Redesigning an antibody against a Chelonobacter oris racemase family protein

The target was an aspartate/glutamate racemase family protein from Chelonobacter oris, possibly just one domain of it.

Target sequence: MKTIGVIGGMSPESTALYYSKINRGVNLYLGKNHSADLLLHSVDFETIVELQKNGEWVQAGQLLAQSAVMLEKMGADGLLLAA

Starting antibody Fv, with its heavy chain (HC) and light chain (LC) each numbered sequentially: VH: QVQLVQSGAEVKKPGSSVKVSCKASGGSFSSSYIGWVRQAPGQGLEWVGSVVIYLGTANYARKFQGRVTITADKSSNIAYMELTSLRFEDTAVYYCARLRVIYDIATEQTINLRIYVWGQGTTVTVSS VL: QSALTQPPSASGSPGQSVTISCTGTYNDVGLFQLLSWYQQHAGKVPKLMIFEVSNRPSGVPDRFSGSKSGNTASLTVSGLQAEDEADYYCSSTGSDGSSLVFGGGTKLTVL

Structure prediction before any mutation:
Amino acid sequence: MKTIGVIGGMSPESTALYYSKINRGVNLYLGKNHSADLLLHSVDFETIVELQKNGEWVQAGQLLAQSAVMLEKMGADGLLLAA
Amino acid sequence: QVQLVQSGAEVKKPGSSVKVSCKASGGSFSSSYIGWVRQAPGQGLEWVGSVVIYLGTANYARKFQGRVTITADKSSNIAYMELTSLRFEDTAVYYCARLRVIYDIATEQTINLRIYVWGQGTTVTVSS
Amino acid sequence: QSALTQPPSASGSPGQSVTISCTGTYNDVGLFQLLSWYQQHAGKVPKLMIFEVSNRPSGVPDRFSGSKSGNTASLTVSGLQAEDEADYYCSSTGSDGSSLVFGGGTKLTVL
Repeated sequence: MKTIGVIGGMSPESTALYYSKINRGVNLYLGKNHSADLLLHSVDFETIVELQKNGEWVQAGQLLAQSAVMLEKMGADGLLLAA
Repeated sequence: QVQLVQSGAEVKKPGSSVKVSCKASGGSFSSSYIGWVRQAPGQGLEWVGSVVIYLGTANYARKFQGRVTITADKSSNIAYMELTSLRFEDTAVYYCARLRVIYDIATEQTINLRIYVWGQGTTVTVSS
Repeated sequence: QSALTQPPSASGSPGQSVTISCTGTYNDVGLFQLLSWYQQHAGKVPKLMIFEVSNRPSGVPDRFSGSKSGNTASLTVSGLQAEDEADYYCSSTGSDGSSLVFGGGTKLTVL
């Protein structure tokens, strides 16, 4: 299992649930005290909400793409969008 | 340096089967998501299918359903693609590839899938 | 029989800019909205040039750029050089969410 990238913060509450589920899943699979090797970019939720309210879907998508590139440069092998 | 090293060229008769291997080698990385793409002579790229090595879960393009089996051995980090009932039009270079994915948890959909590392290719020739 | 349509050929002289289009004939291009471009020199393995519409991997020159408008993605090669002569393929995620779809490819000739 290699480094998992997570784009989250949309909402912070749902991201916390996915964080727990990802780590639980990894531990069930590997046993012992194994957990996920995670990189999380938790975006500011208000930023996304304002873009969506204003119908700026392209800009919202570009923000998420920027998060994806950053996580990949840091070594994430696969990305999860926790929206 | 992470590389994908594939088994050597194959010459097969119509109606037979071929099994191509793909091993990650070099560097400190092992891939968990391997895809297969083929290219017939003078033709474009065509998706065959994929496997998640760690889980053994495979997906196949509709064109190949029933004739292709993609498997993995996670202890050796080797993926295999087996194509049965070979036809002349199966003559192609078969590439394994490492995939990157962005998966949306809420919608349970892949929103981005791309190849970032290619194997060297395995030429399969179907000839009588 | 690709859901992504590319012109079969494109050409330009050294130093010019050439744009290669990739148009979706299936809703999955608009649904997923993320495309990649691969370059393949004759007899070589393909190479990722652009991902997520407009992003370049490390080592790809900035004279390669990508964009998208509606159901059409574009790869622009500026400052055209002889080494840019190759086949170019666009790619997106299929409507099943688990496969890759490739365009038919565009042969770029440098005159």

All structures and binding changes described here are computational predictions, not laboratory observations.

The first candidate carried HC N112I, replacing a CDR-H3 asparagine that had no lasting contact with the target. Under this change, predicted affinity moved sharply upward, and the candidate became the working design.

The isoleucine made no lasting contact either, but the antibody shifted its pose. HC R100 gained a hydrogen bond to the backbone of target D77, HC I102 reached target L81, and LC E52 settled against target V69. Meanwhile, HC V101 lost its backbone hydrogen bond to target L79, and LC F51 left target V69. The benefit was probably indirect, perhaps through the shape of the loop.

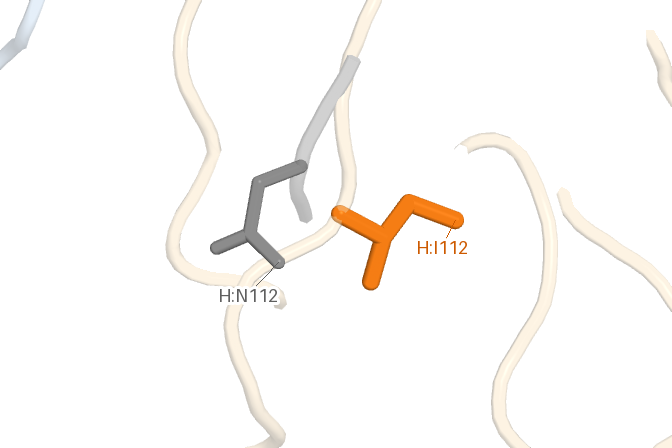
HC N112I, with the old side chain in gray and the new one in orange; target residues, blue in these close-ups, are too distant to appear here. Dashes in these pictures mark polar contacts in a single prediction; some don't hold up in repeat predictions, and the text doesn't count them.

Next came HC I102F, also in CDR-H3, where the isoleucine rested against L79 and L81 on a target strand. The variant seemed, by prediction, to bind far less strongly than the working design and was dropped. It could not be placed reliably on the target, so there were no new contacts to read. Phenylalanine is hydrophobic too, but its broad, rigid ring may not have fitted the space.

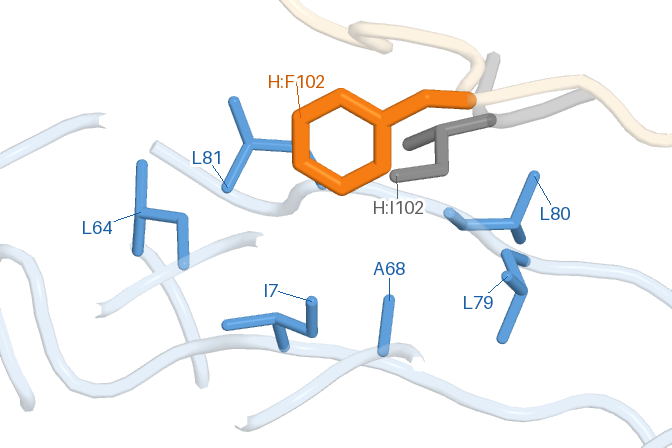
HC I102F beside target I7, L64, A68, L79, L80 and L81.

LC G30T/L34G altered CDR-L1, where the glycine grazed target V58, G61 and Q62 and the leucine brushed target A65. With this pair on the binder, computed binding was far down, and neither change was kept. Again, no trustworthy pose emerged. Replacing a glycine restricts the backbone, while introducing one loosens it and removes a side chain, so either could have disturbed the loop.

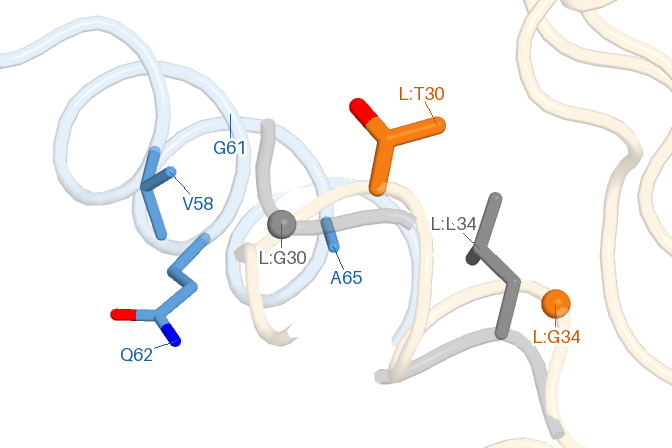
LC G30T/L34G laid onto the earlier design's pose, near target V58, G61, Q62 and A65.

The following candidate was HC S32N/I105L. The CDR-H1 serine had no stable contact. The CDR-H3 isoleucine lay against target Y18, L80, L81 and A82 and shared a backbone hydrogen bond with that L81. After these changes, the binder was predicted to bind tighter, and both entered the working design.

HC L105 preserved those contacts and added target I22, on the same helix as Y18, while HC N32 made no steady contact. Leucine branches farther from the backbone than isoleucine, which may have helped it span this hydrophobic patch between helix and strand. Because the changes arrived together, however, neither could be credited alone.

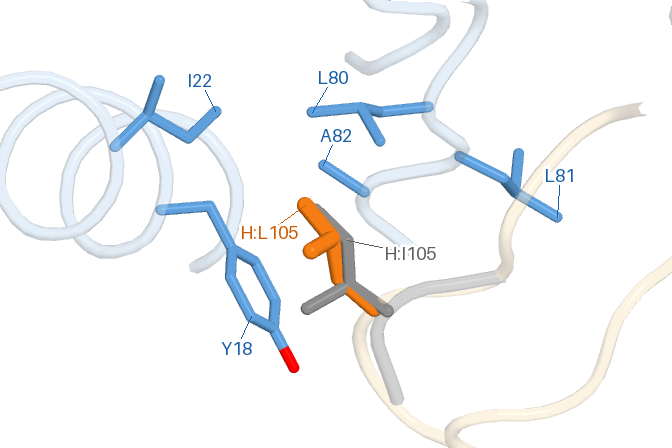
HC I105L among target Y18, I22, L80, L81 and A82.

HC L105K replaced that same leucine, which touched target Y18, I22 and L80 through A82. Its predicted affinity class was severely compromised, so the leucine stayed.

The lysine held on to target Y18 alone and lost the backbone hydrogen bond. Elsewhere, LC Y26 and LC L31 picked up target V58 and G61, respectively, and HC S28 lost a hydrogen bond to target D77. Burying a charge among nonpolar groups is costly, which probably kept lysine from filling the patch.

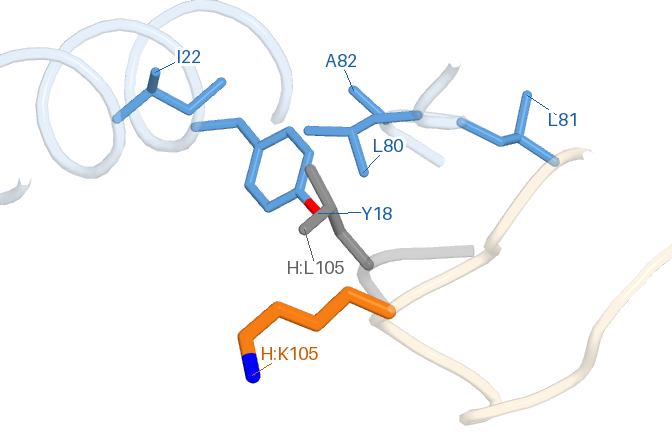
HC L105K with target Y18, I22, L80, L81 and A82.

HC I102T/L113M changed the isoleucine lying against target L79 and L81, along with a CDR-H3 leucine that skimmed target A68, E72 and L79. Under this pair, modelled affinity fell steeply, and the working design stood.

The antibody took a different pose, with HC T102 only grazing target W57, L64 and L81 and HC M113 making no consistent contact. Threonine branches like isoleucine but is smaller and polar, so it plausibly covered the target leucines poorly. The methionine may also have contributed.

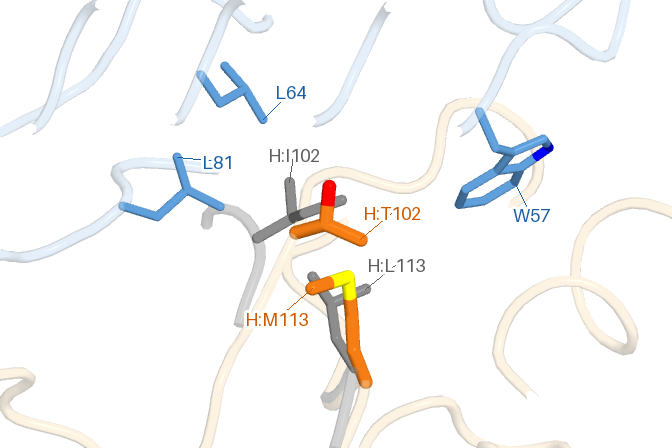
HC I102T/L113M near target W57, L64 and L81, with the old binder laid onto the new pose.

HC F29S removed a CDR-H1 aromatic ring that had no regular contact with the target. This variant appeared in the predictions to bind about as strongly as the working design, and it was not adopted. The serine also stayed clear of the target. A salt bridge between HC R100 and target D77 disappeared, suggesting that this pairing contributed little.

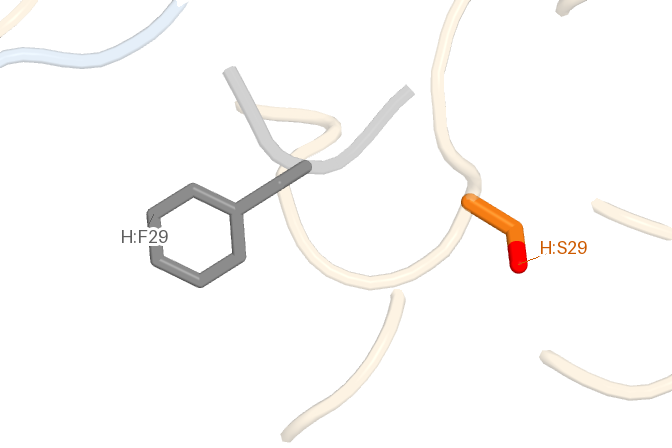
HC F29S, with the old binder laid onto the new pose and no target residue near enough to draw.

LC G30N/Q33K returned to CDR-L1. The glycine now just brushed target V58, while the glutamine leaned on target Q62 and hydrogen-bonded to it. With these changes, predicted binding was down by a wide margin, and both were discarded.

LC N30 pressed against target V58, and LC K33 touched target Q62 and A65, but the hydrogen bond was gone, as was a contact between LC E52 and target A65. Closer contact with this helix may have been a poor trade for the glutamine's hydrogen bond. Both candidates that replaced LC G30 fared badly, hinting that glycine mattered there, although neither tested it alone.

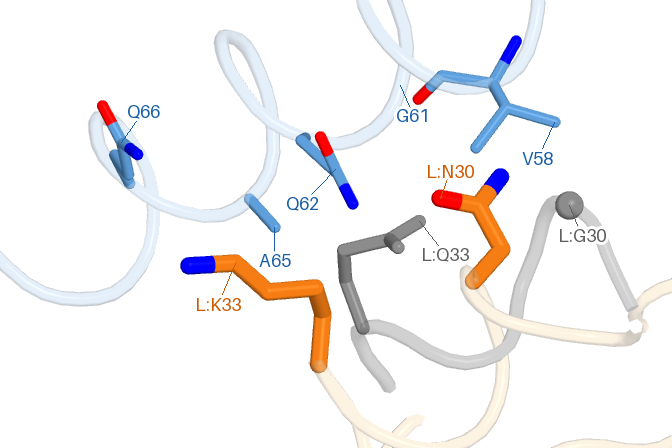
LC G30N/Q33K beside target V58, G61, Q62, A65 and Q66.

HC S30M changed a CDR-H1 serine that sat against D77, in a target loop, and hydrogen-bonded to both its side chain and its backbone. After this change, the binder was expected to bind much as before, and the serine was retained. Methionine gave up those bonds and rested on target G78. Either the new contact compensated, or the bonds were worth little, as is common where water competes for polar groups.

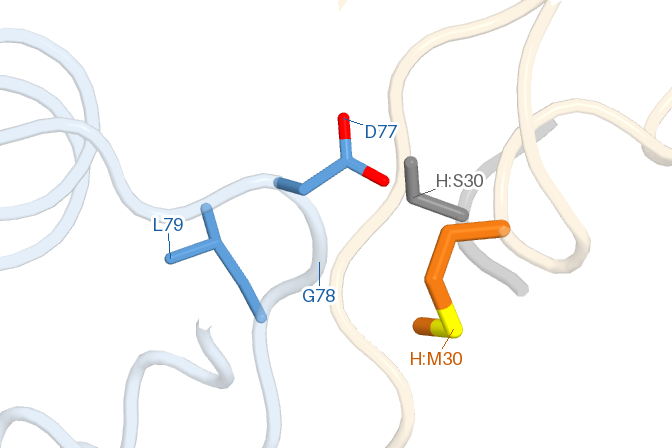
HC S30M next to target D77, G78 and L79.

HC I102M put a flexible, unbranched side chain in place of the isoleucine touching target L79 and L81. The computed affinity class was compromised, and the change was left behind.

Methionine reached the same leucines, though LC E52 lost touch with target A65. Taken with the phenylalanine and threonine candidates, this suggested that greasiness alone was insufficient and that isoleucine's compact, branched shape suited the site.

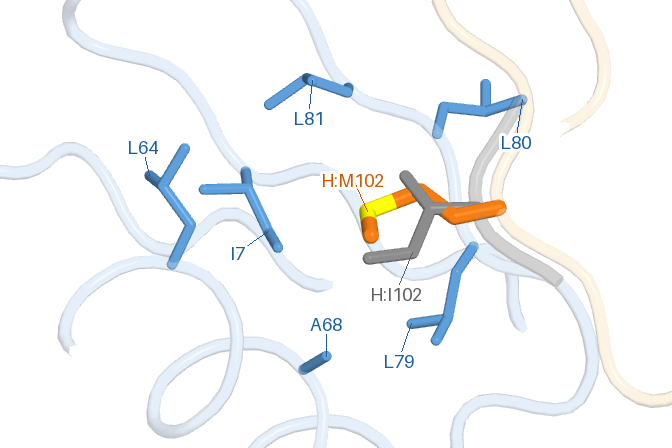
HC I102M with target I7, L64, A68, L79, L80 and L81.

HC L105T shortened the side chain that spanned target Y18, I22 and L80 through A82. Under this change, predicted affinity moved far downward, so the working design kept its leucine.

Threonine preserved the backbone hydrogen bond to target L81 and even added another bond to that residue's backbone, but it nestled only against target Y18. The extra polar interaction apparently could not repay the lost hydrophobic coverage.

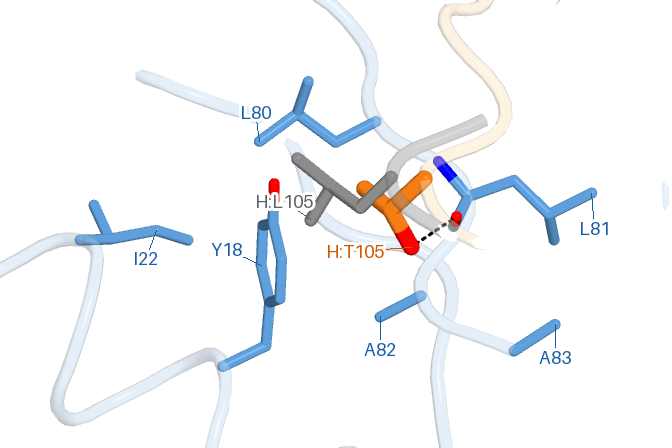
HC L105T among target Y18, I22 and L80 through A83.

HC Y103F/R114Y made a pair of changes in CDR-H3. The tyrosine lay against target L80 and formed backbone hydrogen bonds with target L79 and L81, while the arginine made a salt bridge to E72 on a target helix. The variant was modelled as binding less strongly than the working design and was set aside.

HC F103 kept the tyrosine's contacts, whereas HC Y114 offered target E72 a hydrogen bond in place of the salt bridge. HC R100 gained contact with target E72 but lost its salt bridge to target D77. The HC S28 bond to target D77 and the LC E52 contact with target A65 also vanished. Losing the positive charge opposite the target glutamate was a plausible cause, though it was not isolated.

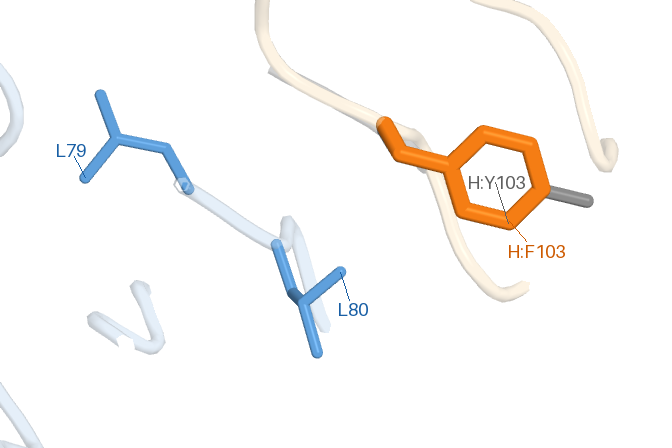
HC Y103F beside target L79 and L80.

HC S30H offered another replacement for the serine hydrogen-bonded to target D77. With histidine on the binder, predicted binding was flat, and the working design was unchanged. The histidine made no persistent contact at all. Since this cost about as little as methionine had, the serine's bonds were probably dispensable.

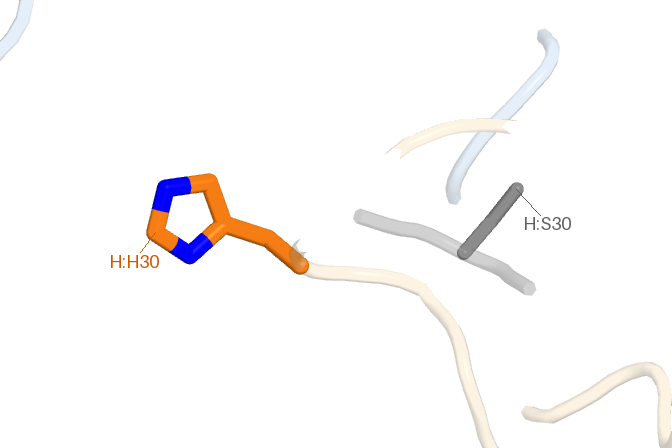
HC S30H, with the old binder laid onto the new pose and no target residue within drawing range.

HC L105F/LC E52W introduced aromatic rings on both chains. The leucine covered target Y18, I22 and L80 through A82, while the CDR-L2 glutamate touched target A65 and V69 and sat near the like-charged target E72. After these changes, the binder was predicted to hold more loosely, and neither was carried forward.

The pose shifted. HC F105 kept its backbone hydrogen bond and most neighbors but no longer nestled against target L81, and LC W52 touched target A65 and A68. HC I102 gained target L80 and LC L31 gained target A60 and L64, while HC D104 came away from target L81 and LC Q33 lost its close fit against target Q62. The added bulk of either ring may have outweighed any relief from charge repulsion.

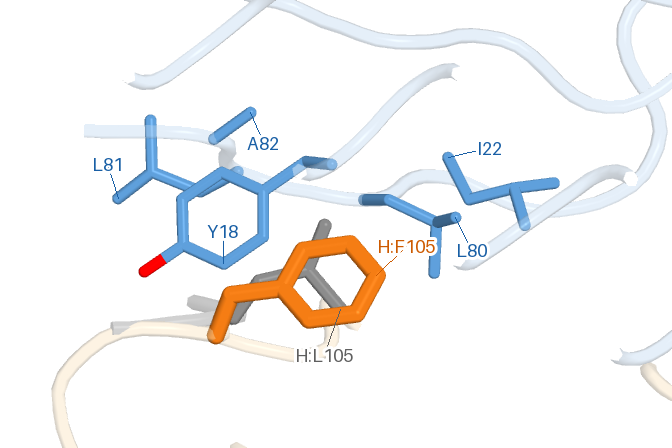
HC L105F with target Y18, I22, L80, L81 and A82.

HC D104L replaced a CDR-H3 aspartate that rested against target L81. Its predicted affinity class was compromised, and the aspartate remained. The leucine touched the same target residue, so the contacts did not explain the loss.

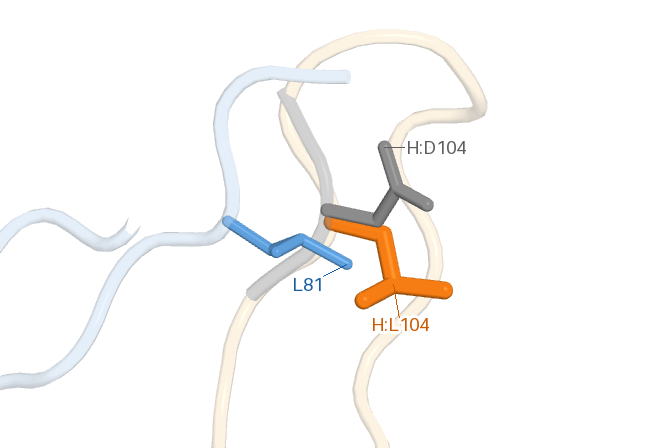
HC D104L next to target L81.

The best design overall was therefore HC S32N/I105L/N112I. It was predicted to bind far better than the starting antibody, with moderate confidence in the modelled interface.

Final sequences: VH: QVQLVQSGAEVKKPGSSVKVSCKASGGSFSSNYIGWVRQAPGQGLEWVGSVVIYLGTANYARKFQGRVTITADKSSNIAYMELTSLRFEDTAVYYCARLRVIYDLATEQTIILRIYVWGQGTTVTVSS VL: QSALTQPPSASGSPGQSVTISCTGTYNDVGLFQLLSWYQQHAGKVPKLMIFEVSNRPSGVPDRFSGSKSGNTASLTVSGLQAEDEADYYCSSTGSDGSSLVFGGGTKLTVL

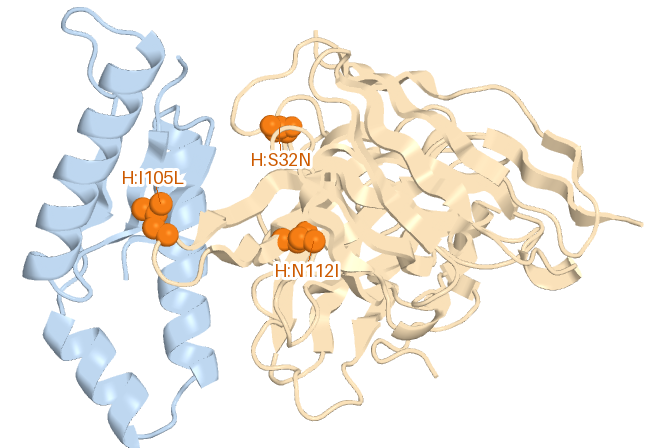
The whole final complex, with the target in pale blue, the binder in pale orange and the side chains that differ from the start as orange spheres.

Against this target, the predictions favored a CDR-H3 that ran along the target's L79 to A82 strand, with backbone hydrogen bonds from HC Y103 and HC L105. Around those bonds they favored well-fitted aliphatic side chains: isoleucine at HC 102 against target L79 and L81, and leucine at HC 105 reaching target Y18 and I22. Candidates with polar or aromatic replacements at either position fared worse, as did lysine at HC 105 and methionine at HC 102. Isoleucine was preferred over asparagine at HC 112 despite making no steady contact, and aspartate over leucine at HC 104.

On the evidence of paired changes only, the predictions also favored keeping the positive HC R114 opposite target E72, the amide of LC Q33 at target Q62, and LC G30, L34 and E52 along that helix. HC 29 and HC 30 tolerated the replacements tried. The main things to avoid were giving up hydrophobic fit for a hydrogen bond and assuming that a bigger or greasier side chain would fit better.